Biochemist: The target is the cell division protein ZapA from Helicobacter: MAQESLEIALNGKRYTISLDPLCDEVRAELKTLFMQEVEPLTLLKLYITKAQEYALICKSLENLYKSLESADNLPQQSVQIEALGNML

The starting antibody Fv, with heavy (HC) and light (LC) chains each numbered sequentially, is: VH: QVQLEQSGAEVKKPGSSVKVSCKASGPTLSYDYDSWVRQAPGQGLEWMGRINPYFGPTNYAQKFQGRVTFTADKSTATSYMELRSLKSEDTAVYYCARAYPANELFAMSVWGLGTTVTVSS VL: DIVMTQSPLSLPVIPGEPASISCRSSQSLDSSDILSDVDWYLQKPGQSPQLLIYLVSKRASGVPDRFSGSGSGTDFTLTISRVEAEDVGVYYCLQEHILLPNTFGGGTKLEIK

Predicted starting complex, target first:
């Protein structure tokens, strides 16, 4: 299995990113992102937008979890739900 | 490298809605944003909003809040703009655009050819 | 939303002469606020818009170096050092924000005298 790495330029200095630990989707995105030298400000803007999107996704998952937990916490409502289930 | 193909021209009556598609020639990346910009005849460019077609978050210009919806289908690399309750003032060319390459990450470096929407009474 | 005010509305130029287009924002787009930016676009007759300048002063790929951008705070300028016939069209500034809505200026029509 070939070891895969990506050489990038940042602020006039070159770096190597080992891609093997990354999933295929991330490898493809990094190759596209670094097709040209990337300005540090562009990377910072990218990080901020991804951090915001990540935070919103996490809030959505927490809300989903709370919704599922409320359904799972039906012992107060389970008497009502069990009665409906017995009739159905 | 990336090309944006838009759906064909539309003629609509006032009060109806229109849905314009924008298909990218490459895969959807997590940092892609598709922007929608319109231009009424003889007028300037008007930014309508953007969507991250990978994750789905949208950002709408205040003028269009409540009237426009952006959606995306990552499996087909296609974004959609739907504008509801059409008025004659919505007659315009509607463009989709996105950044490419990455240094222009949020700048609209790639544009579709535009979709003409005519709202006639 | 931030308002971008362009001037002039129309700019007739003799080929070979310089041109300057101004854009003013309703709020400061201080360079210390990395969330905000200014881009410049050209729409040639009958074409889709094309990106000229991003990050206030960076030329997009393939843009001739006769185009330059500058500015800070509320005042931004696109400069063409020597206007050529193919530069005819309408120029737009765009206030870009990575989290909030973007806003175009009203446009400046560049014409050859």
């Amino acid at each position: 299995m070939a070891q895969e790495s990506l050489e990038i330029a940042l602020n006039g200095k070159r770096y190597t990113i080992s891609l093997d630990p990354l999933c295929d989707e991330v490898r493809a995105e990094l190759k596209t992102l670094f097709m040209q030298e990337v300005e540090p400000l562009t990377l910072l803007k990218l990080y901020i937008t991804k951090a915001q999107e990540y935070a919103l996704i996490c809030k959505s998952l927490e809300n989903l979890y709370k919704s599922l937990e409320s359904a799972d916490n039906l012992p107060q409502q389970s008497v009502q739900i069990e009665a409906l289930g017995n009739m159905l | 490298q990336v090309q944006l193909e838009q759906s064909g021209a539309e003629v609509k009556k006032p009060g109806s809605s229109v849905k314009v598609s924008c298909k990218a020639s490459g895969p959807t990346l997590s940092y892609d944003y598709d922007s929608w910009v319109r231009q009424a005849p003889g007028q300037g460019l008007e930014w309508m909003g953007r969507i991250n077609p990978y994750f789905g978050p949208t950002n709408y210009a205040q003028k269009f809040q409540g009237r426009v919806t952006f959606t995306a289908d990552k499996s087909t690399a296609t974004s959609y703009m739907e504008l509801r309750s059409l008025k004659s003032e919505d007659t315009a060319v509607y463009y989709c655009a996105r950044a490419y390459p990455a240094n222009e990450l949020f700048a609209m470096s790639v544009w579709g050819l535009g979709t003409t929407v005519t709202v006639s009474s | 939303d931030i308002v971008m005010t362009q001037s002039p509305l129309s700019l007739p130029v003799i080929p070979g002469e310089p041109a300057s287009i101004s854009c003013r924002s309703s709020q400061s787009l201080d360079s210390s606020d990395i969330l905000s930016d200014v881009d410049w676009y050209l729409q040639k007759p009958g074409q889709s818009p094309q990106l000229l300048i991003y990050l206030v002063s960076k030329r997009a790929s393939g843009v001739p170096d006769r185009f330059s951008g500058s500015g800070s705070g509320t005042d931004f300028t696109l400069t063409i050092s020597r206007v050529e016939a193919e530069d005819v069209g309408v120029y737009y500034c765009l206030q870009e924000h990575i989290l909030l809505p973007n806003t175009f200026g009203g446009g400046t029509k560049l014409e050859i005298k």

Structural biologist: All structures and effects on binding here are computed from a model's assessment of the interface, not measured.

Biochemist: What does HC Tyr33→Lys do?

Structural biologist: Predicted affinity is higher, and this mutant becomes the baseline. The tyrosine's hydrogen bond to target Glu53 gives way to a salt bridge, so a positive charge probably suits this acidic spot.

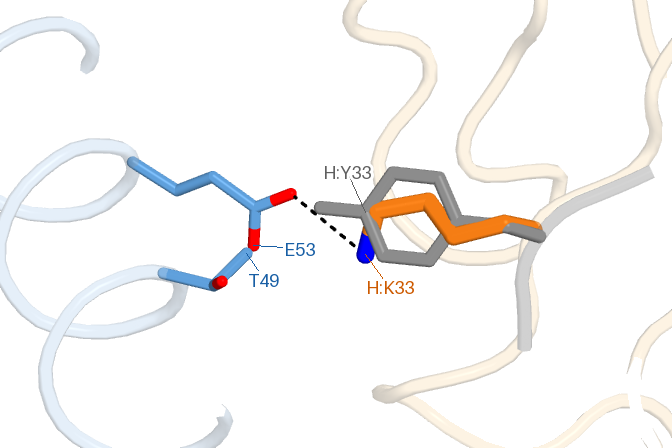
HC Tyr33→Lys is shown with the old side chain gray, the new one orange, and target Thr49 and Glu53 blue. Throughout, dashed lines are the polar contacts of just the one model drawn; the text follows the consensus of the predictions, so the two can differ.

Biochemist: What about HC Tyr31→Val, Pro57→Val and Ala102→Gln together?

Structural biologist: Predicted affinity is about the same, so the baseline stays. HC Val31 keeps target Leu46 but loses the tyrosine's contacts with target Leu33, which HC Gln102 now rests against. HC Val57 trades target Leu88 for Glu53 and Ile57. Gains and losses may cancel.

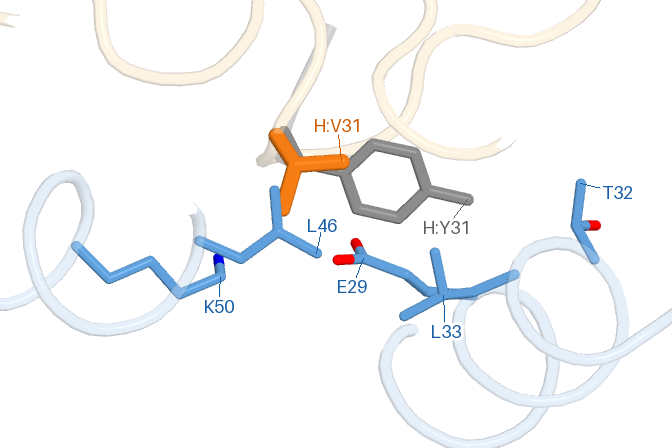
HC Tyr31→Val is shown with target Leu33, Leu46 and Lys50.

Biochemist: And HC Pro57→Leu alone?

Structural biologist: This mutant has higher predicted affinity and is carried forward. Where proline meets target Leu88, leucine in this CDR-H2 position lies against target Glu53, Ile57 and Leu84. A longer hydrophobic side chain plausibly covers the helix better.

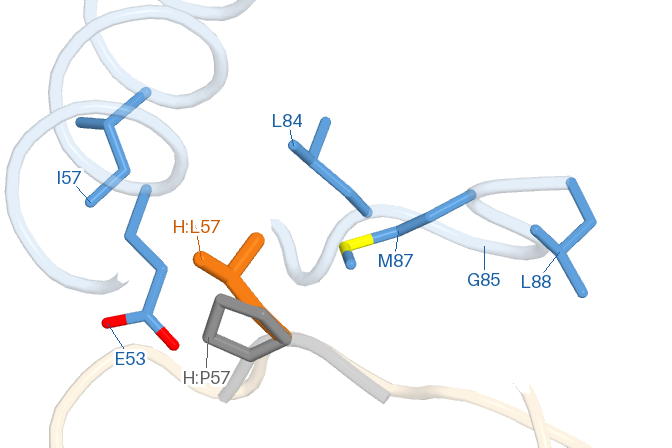
HC Pro57→Leu is shown with target Glu53, Ile57, Leu84 and Leu88.

Biochemist: How does HC Asn52→Tyr fare?

Structural biologist: Predicted affinity is much lower. Asparagine hydrogen-bonds to target Glu53, whereas tyrosine leans on target Thr49. The HC Lys33 salt bridge also goes, and HC Leu57 loses target Ile57 and Leu84, suggesting that the ring crowds its neighbours. Asparagine stays.

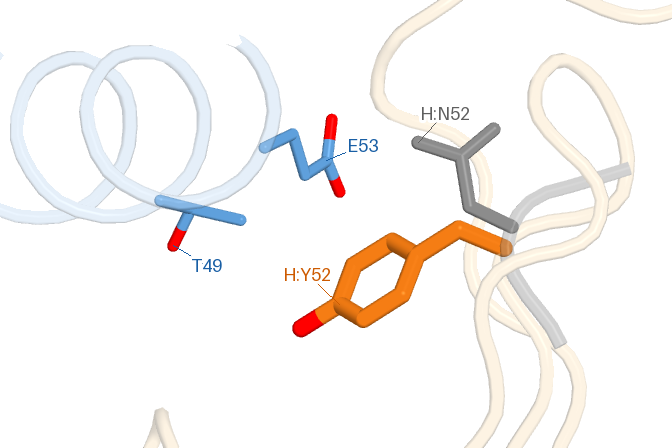
HC Asn52→Tyr appears beside target Thr49 and Glu53.

Biochemist: What happens with HC Leu29→His, Asp34→Phe and Pro53→Ala?

Structural biologist: The combination gives far lower predicted affinity and is dropped. Histidine touches target Glu29 and Thr32 as leucine does, and the other two positions have no stable target contact before or after. HC Thr58 loses a hydrogen bond to the backbone of target Gly85, but the contacts hardly explain such a fall.

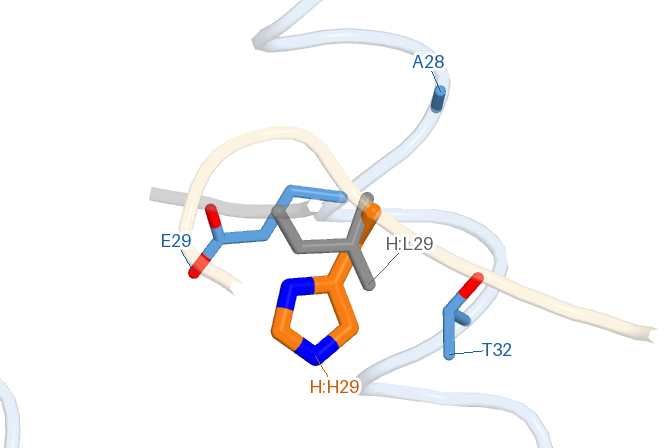
HC Leu29→His is shown with target Ala28, Glu29 and Thr32.

Biochemist: And HC Leu29→His by itself?

Structural biologist: Predicted affinity is essentially unchanged, and the baseline keeps leucine. Either residue in this CDR-H1 position contacts target Glu29 and Thr32. The previous loss therefore probably involves HC Asp34→Phe, Pro53→Ala or both, perhaps through loop shape.

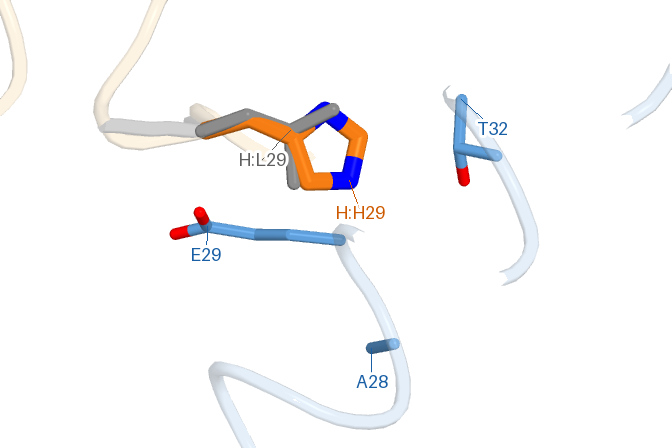
HC Leu29→His appears beside target Ala28, Glu29 and Thr32.

Biochemist: What does HC Asn52→Arg give?

Structural biologist: Lower predicted affinity, so it is not kept. Arginine forms a salt bridge with target Glu53, but HC Lys33 loses its own. HC Tyr54 also loses its hydrogen bond to target Glu25, and HC Leu57 parts from target Ile57. As with tyrosine, the position seems too tight for a large residue, even one of complementary charge.

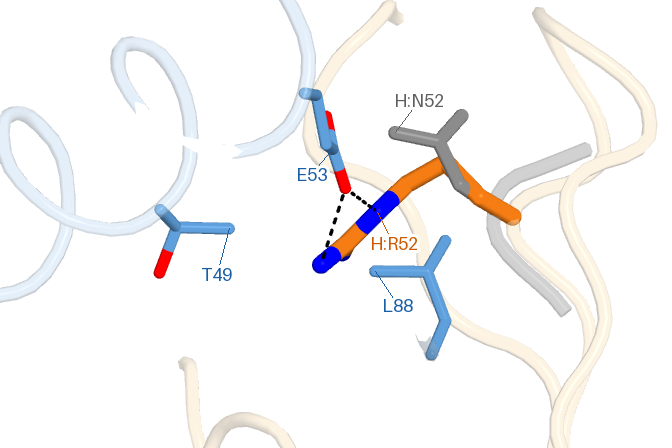
HC Asn52→Arg is shown with target Thr49, Glu53 and Leu88.

Biochemist: How about HC Phe55→Tyr?

Structural biologist: Predicted affinity holds level, and the baseline stands. Both rings sit against target Ile57, and the hydroxyl gains no partner. HC Leu57 loses target Leu84 and HC Thr58 loses target Gly85, at no apparent cost.

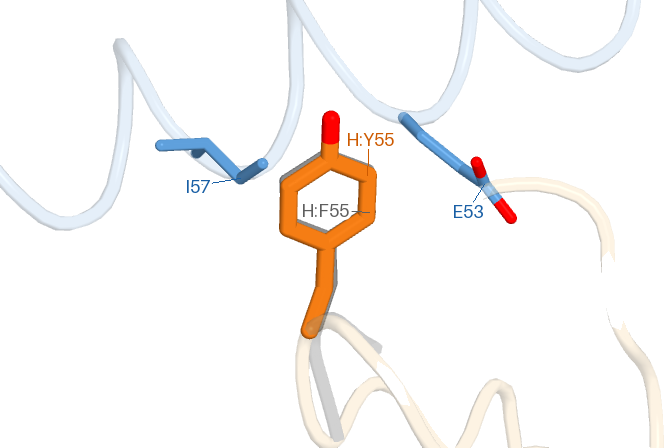
HC Phe55→Tyr appears with target Glu53 and Ile57.

Biochemist: What about HC Ser30→Ile and Leu57→Tyr with LC Leu99→Gln?

Structural biologist: Predicted affinity is much lower, and none is kept. Serine's side chain hydrogen-bonds to target Glu29 and Lys50; isoleucine does so only through its backbone, while touching target Glu25. HC Tyr57 keeps target Glu53 and Ile57 but loses Leu84, and LC Gln99 adds a hydrogen bond to target Gln52. Losing the serine hydroxyl may matter, but no substitution is isolated.

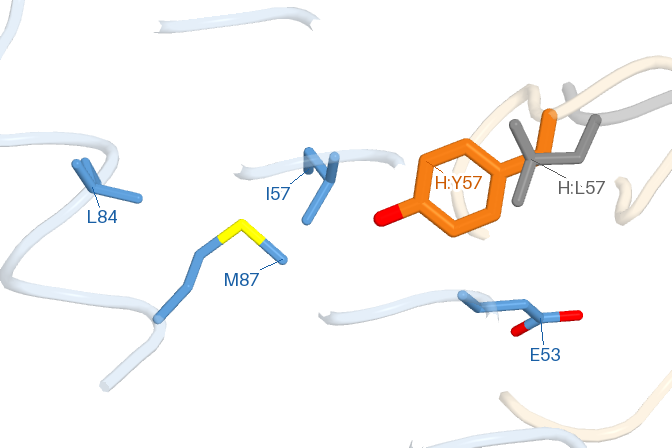
HC Leu57→Tyr is shown with target Glu53, Ile57 and Leu84.

Biochemist: And HC Leu57→Ile?

Structural biologist: There is no real change in predicted affinity, so leucine stays. Isoleucine still covers target Glu53 and Ile57 without reaching Leu84, suggesting that the helix contacts are the more useful ones.

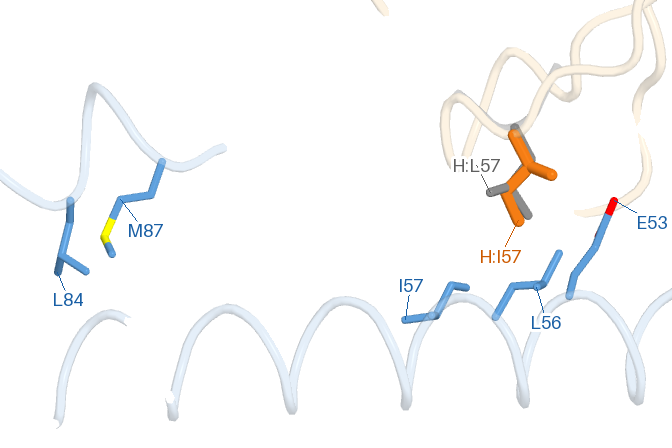
HC Leu57→Ile appears with target Glu53, Ile57 and Leu84.

Biochemist: What does HC Phe106→Val do?

Structural biologist: It leaves predicted affinity about the same and is not adopted. The CDR-H3 phenylalanine lies against target Lys45 and Thr49, while valine makes no lasting contact. A new salt bridge from HC Glu104 to target Lys45 may compensate.

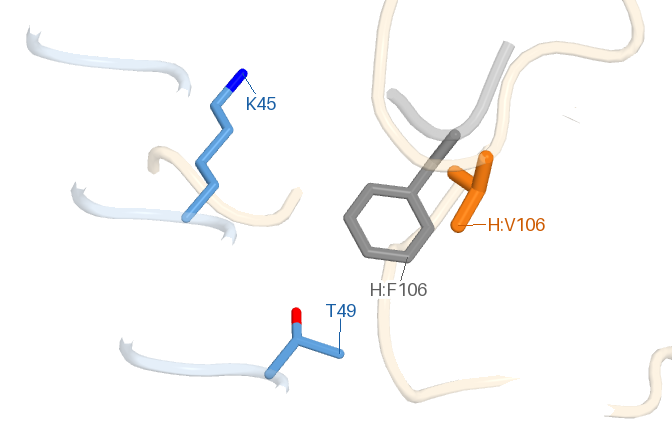
HC Phe106→Val is shown with target Lys45 and Thr49.

Biochemist: How about HC Tyr54→Gly with LC Leu99→Gln and Pro101→Lys?

Structural biologist: Predicted affinity is far lower, so the baseline holds. Glycine removes the hydrogen bond to target Glu25. LC Gln99 touches target Gln52 as leucine does, and LC position 101 has no consistent contact either way. The lost bond, or loops loosened by adding glycine and removing proline, could be responsible; this mutant cannot separate them.

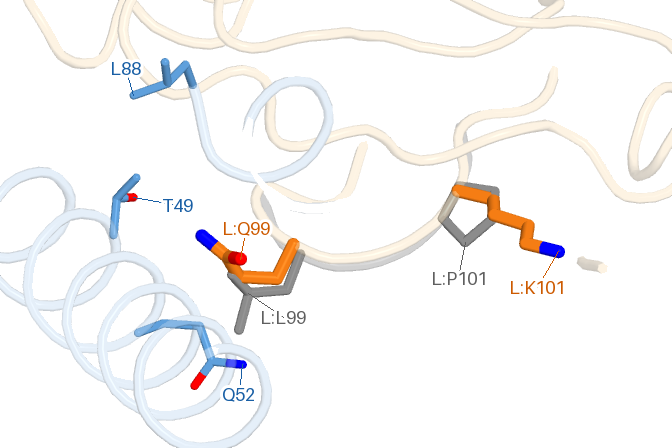
LC Leu99→Gln and Pro101→Lys are shown with target Thr49, Gln52 and Leu88.

Biochemist: What happens with HC Leu29→His, Asp32→His and Phe55→His?

Structural biologist: Predicted affinity is higher, and all three enter the baseline. HC His29 adds contact with target Ala28 and a hydrogen bond to target Thr32. HC His55 keeps target Ile57 while hydrogen-bonding to target Glu53, as a small polar ring can. HC position 32 still has no stable contact, and framework HC Lys74 gains a salt bridge to target Glu25. Since HC Leu29→His alone is neutral, the gain probably needs at least one of the others.

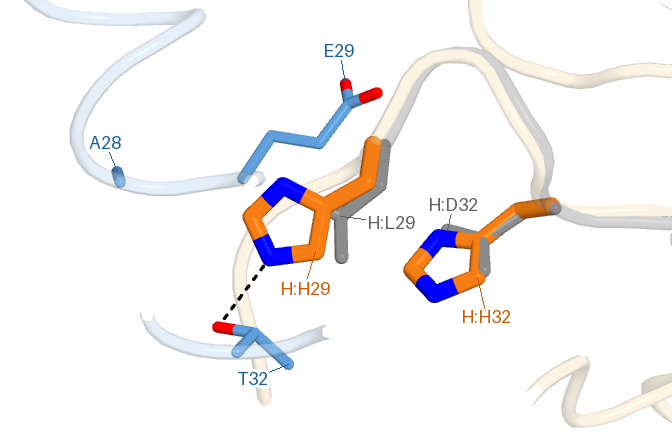
HC Leu29→His and Asp32→His appear with target Ala28, Glu29 and Thr32.

Biochemist: And HC Leu105→Tyr with LC Ile34→Gly and Leu35→Val?

Structural biologist: This mutant has much lower predicted affinity and is set aside. HC Tyr105 extends leucine's contact with target Thr42 to Glu39, Leu41 and Lys45. However, the shortened CDR-L1 residues give up nearly all their packing against target Leu41, Leu44 and Ile48. Uncovering that hydrophobic patch is a likely cause, though the tyrosine could contribute.

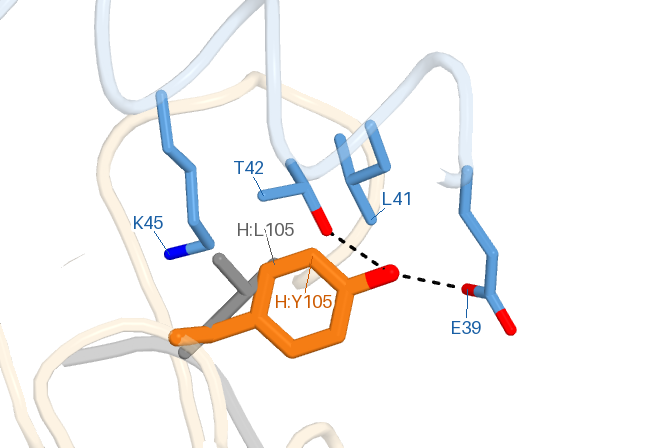
HC Leu105→Tyr is shown with target Glu39, Leu41, Thr42 and Lys45.

Biochemist: What does HC Leu57→Ile do on this baseline?

Structural biologist: Predicted affinity is again similar, and leucine remains. Isoleucine keeps target Glu53 and Ile57 and adds Leu56, so either aliphatic shape seems to serve.

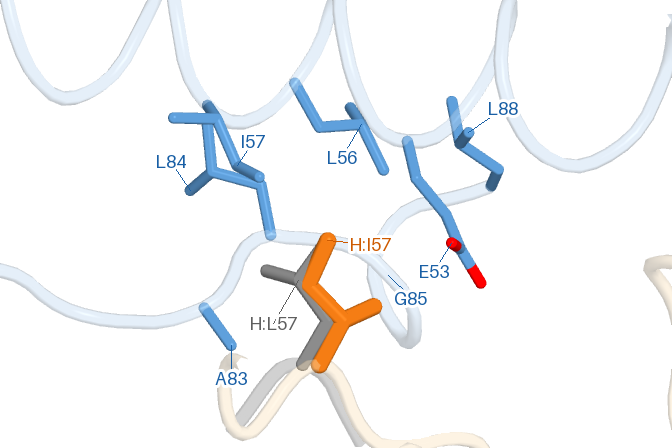
HC Leu57→Ile appears with target Glu53, Leu56 and Ile57.

Biochemist: Which design is best overall?

Structural biologist: The one carrying HC Leu29→His, Asp32→His, Tyr33→Lys, Phe55→His and Pro57→Leu. Its predicted affinity is much higher than the starting design's, with moderate confidence in the modelled interface. Its sequence is: VH: QVQLEQSGAEVKKPGSSVKVSCKASGPTHSYHKDSWVRQAPGQGLEWMGRINPYHGLTNYAQKFQGRVTFTADKSTATSYMELRSLKSEDTAVYYCARAYPANELFAMSVWGLGTTVTVSS VL: DIVMTQSPLSLPVIPGEPASISCRSSQSLDSSDILSDVDWYLQKPGQSPQLLIYLVSKRASGVPDRFSGSGSGTDFTLTISRVEAEDVGVYYCLQEHILLPNTFGGGTKLEIK

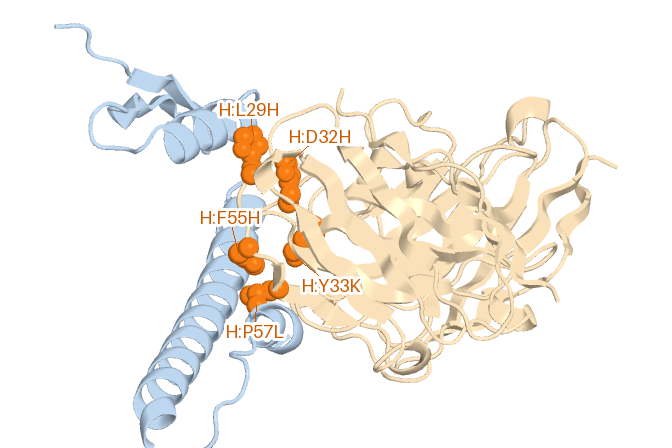
The whole final complex shows the target pale blue, the binder pale orange, and side chains that differ from the start as orange spheres.

Biochemist: So what does this target want from a binder?

Structural biologist: The predictions favor compact hydrogen-bonding partners for target Glu53, namely HC Asn52 and, as part of the histidine trio, HC His55. They also favor leucine or isoleucine at HC position 57 against target Ile57. HC Lys33 helps when introduced, although its salt bridge is not among the final contacts.

On evidence from combined substitutions, they favor keeping the hydroxyls of HC Ser30 and Tyr54 for target Glu29, Lys50 and Glu25, and hydrophobic LC Ile34 and Leu35 over target Leu41, Leu44 and Ile48. They argue against bulk at HC position 52 and, less certainly, against trimming contact residues to glycine or disturbing HC Asp34 and Pro53.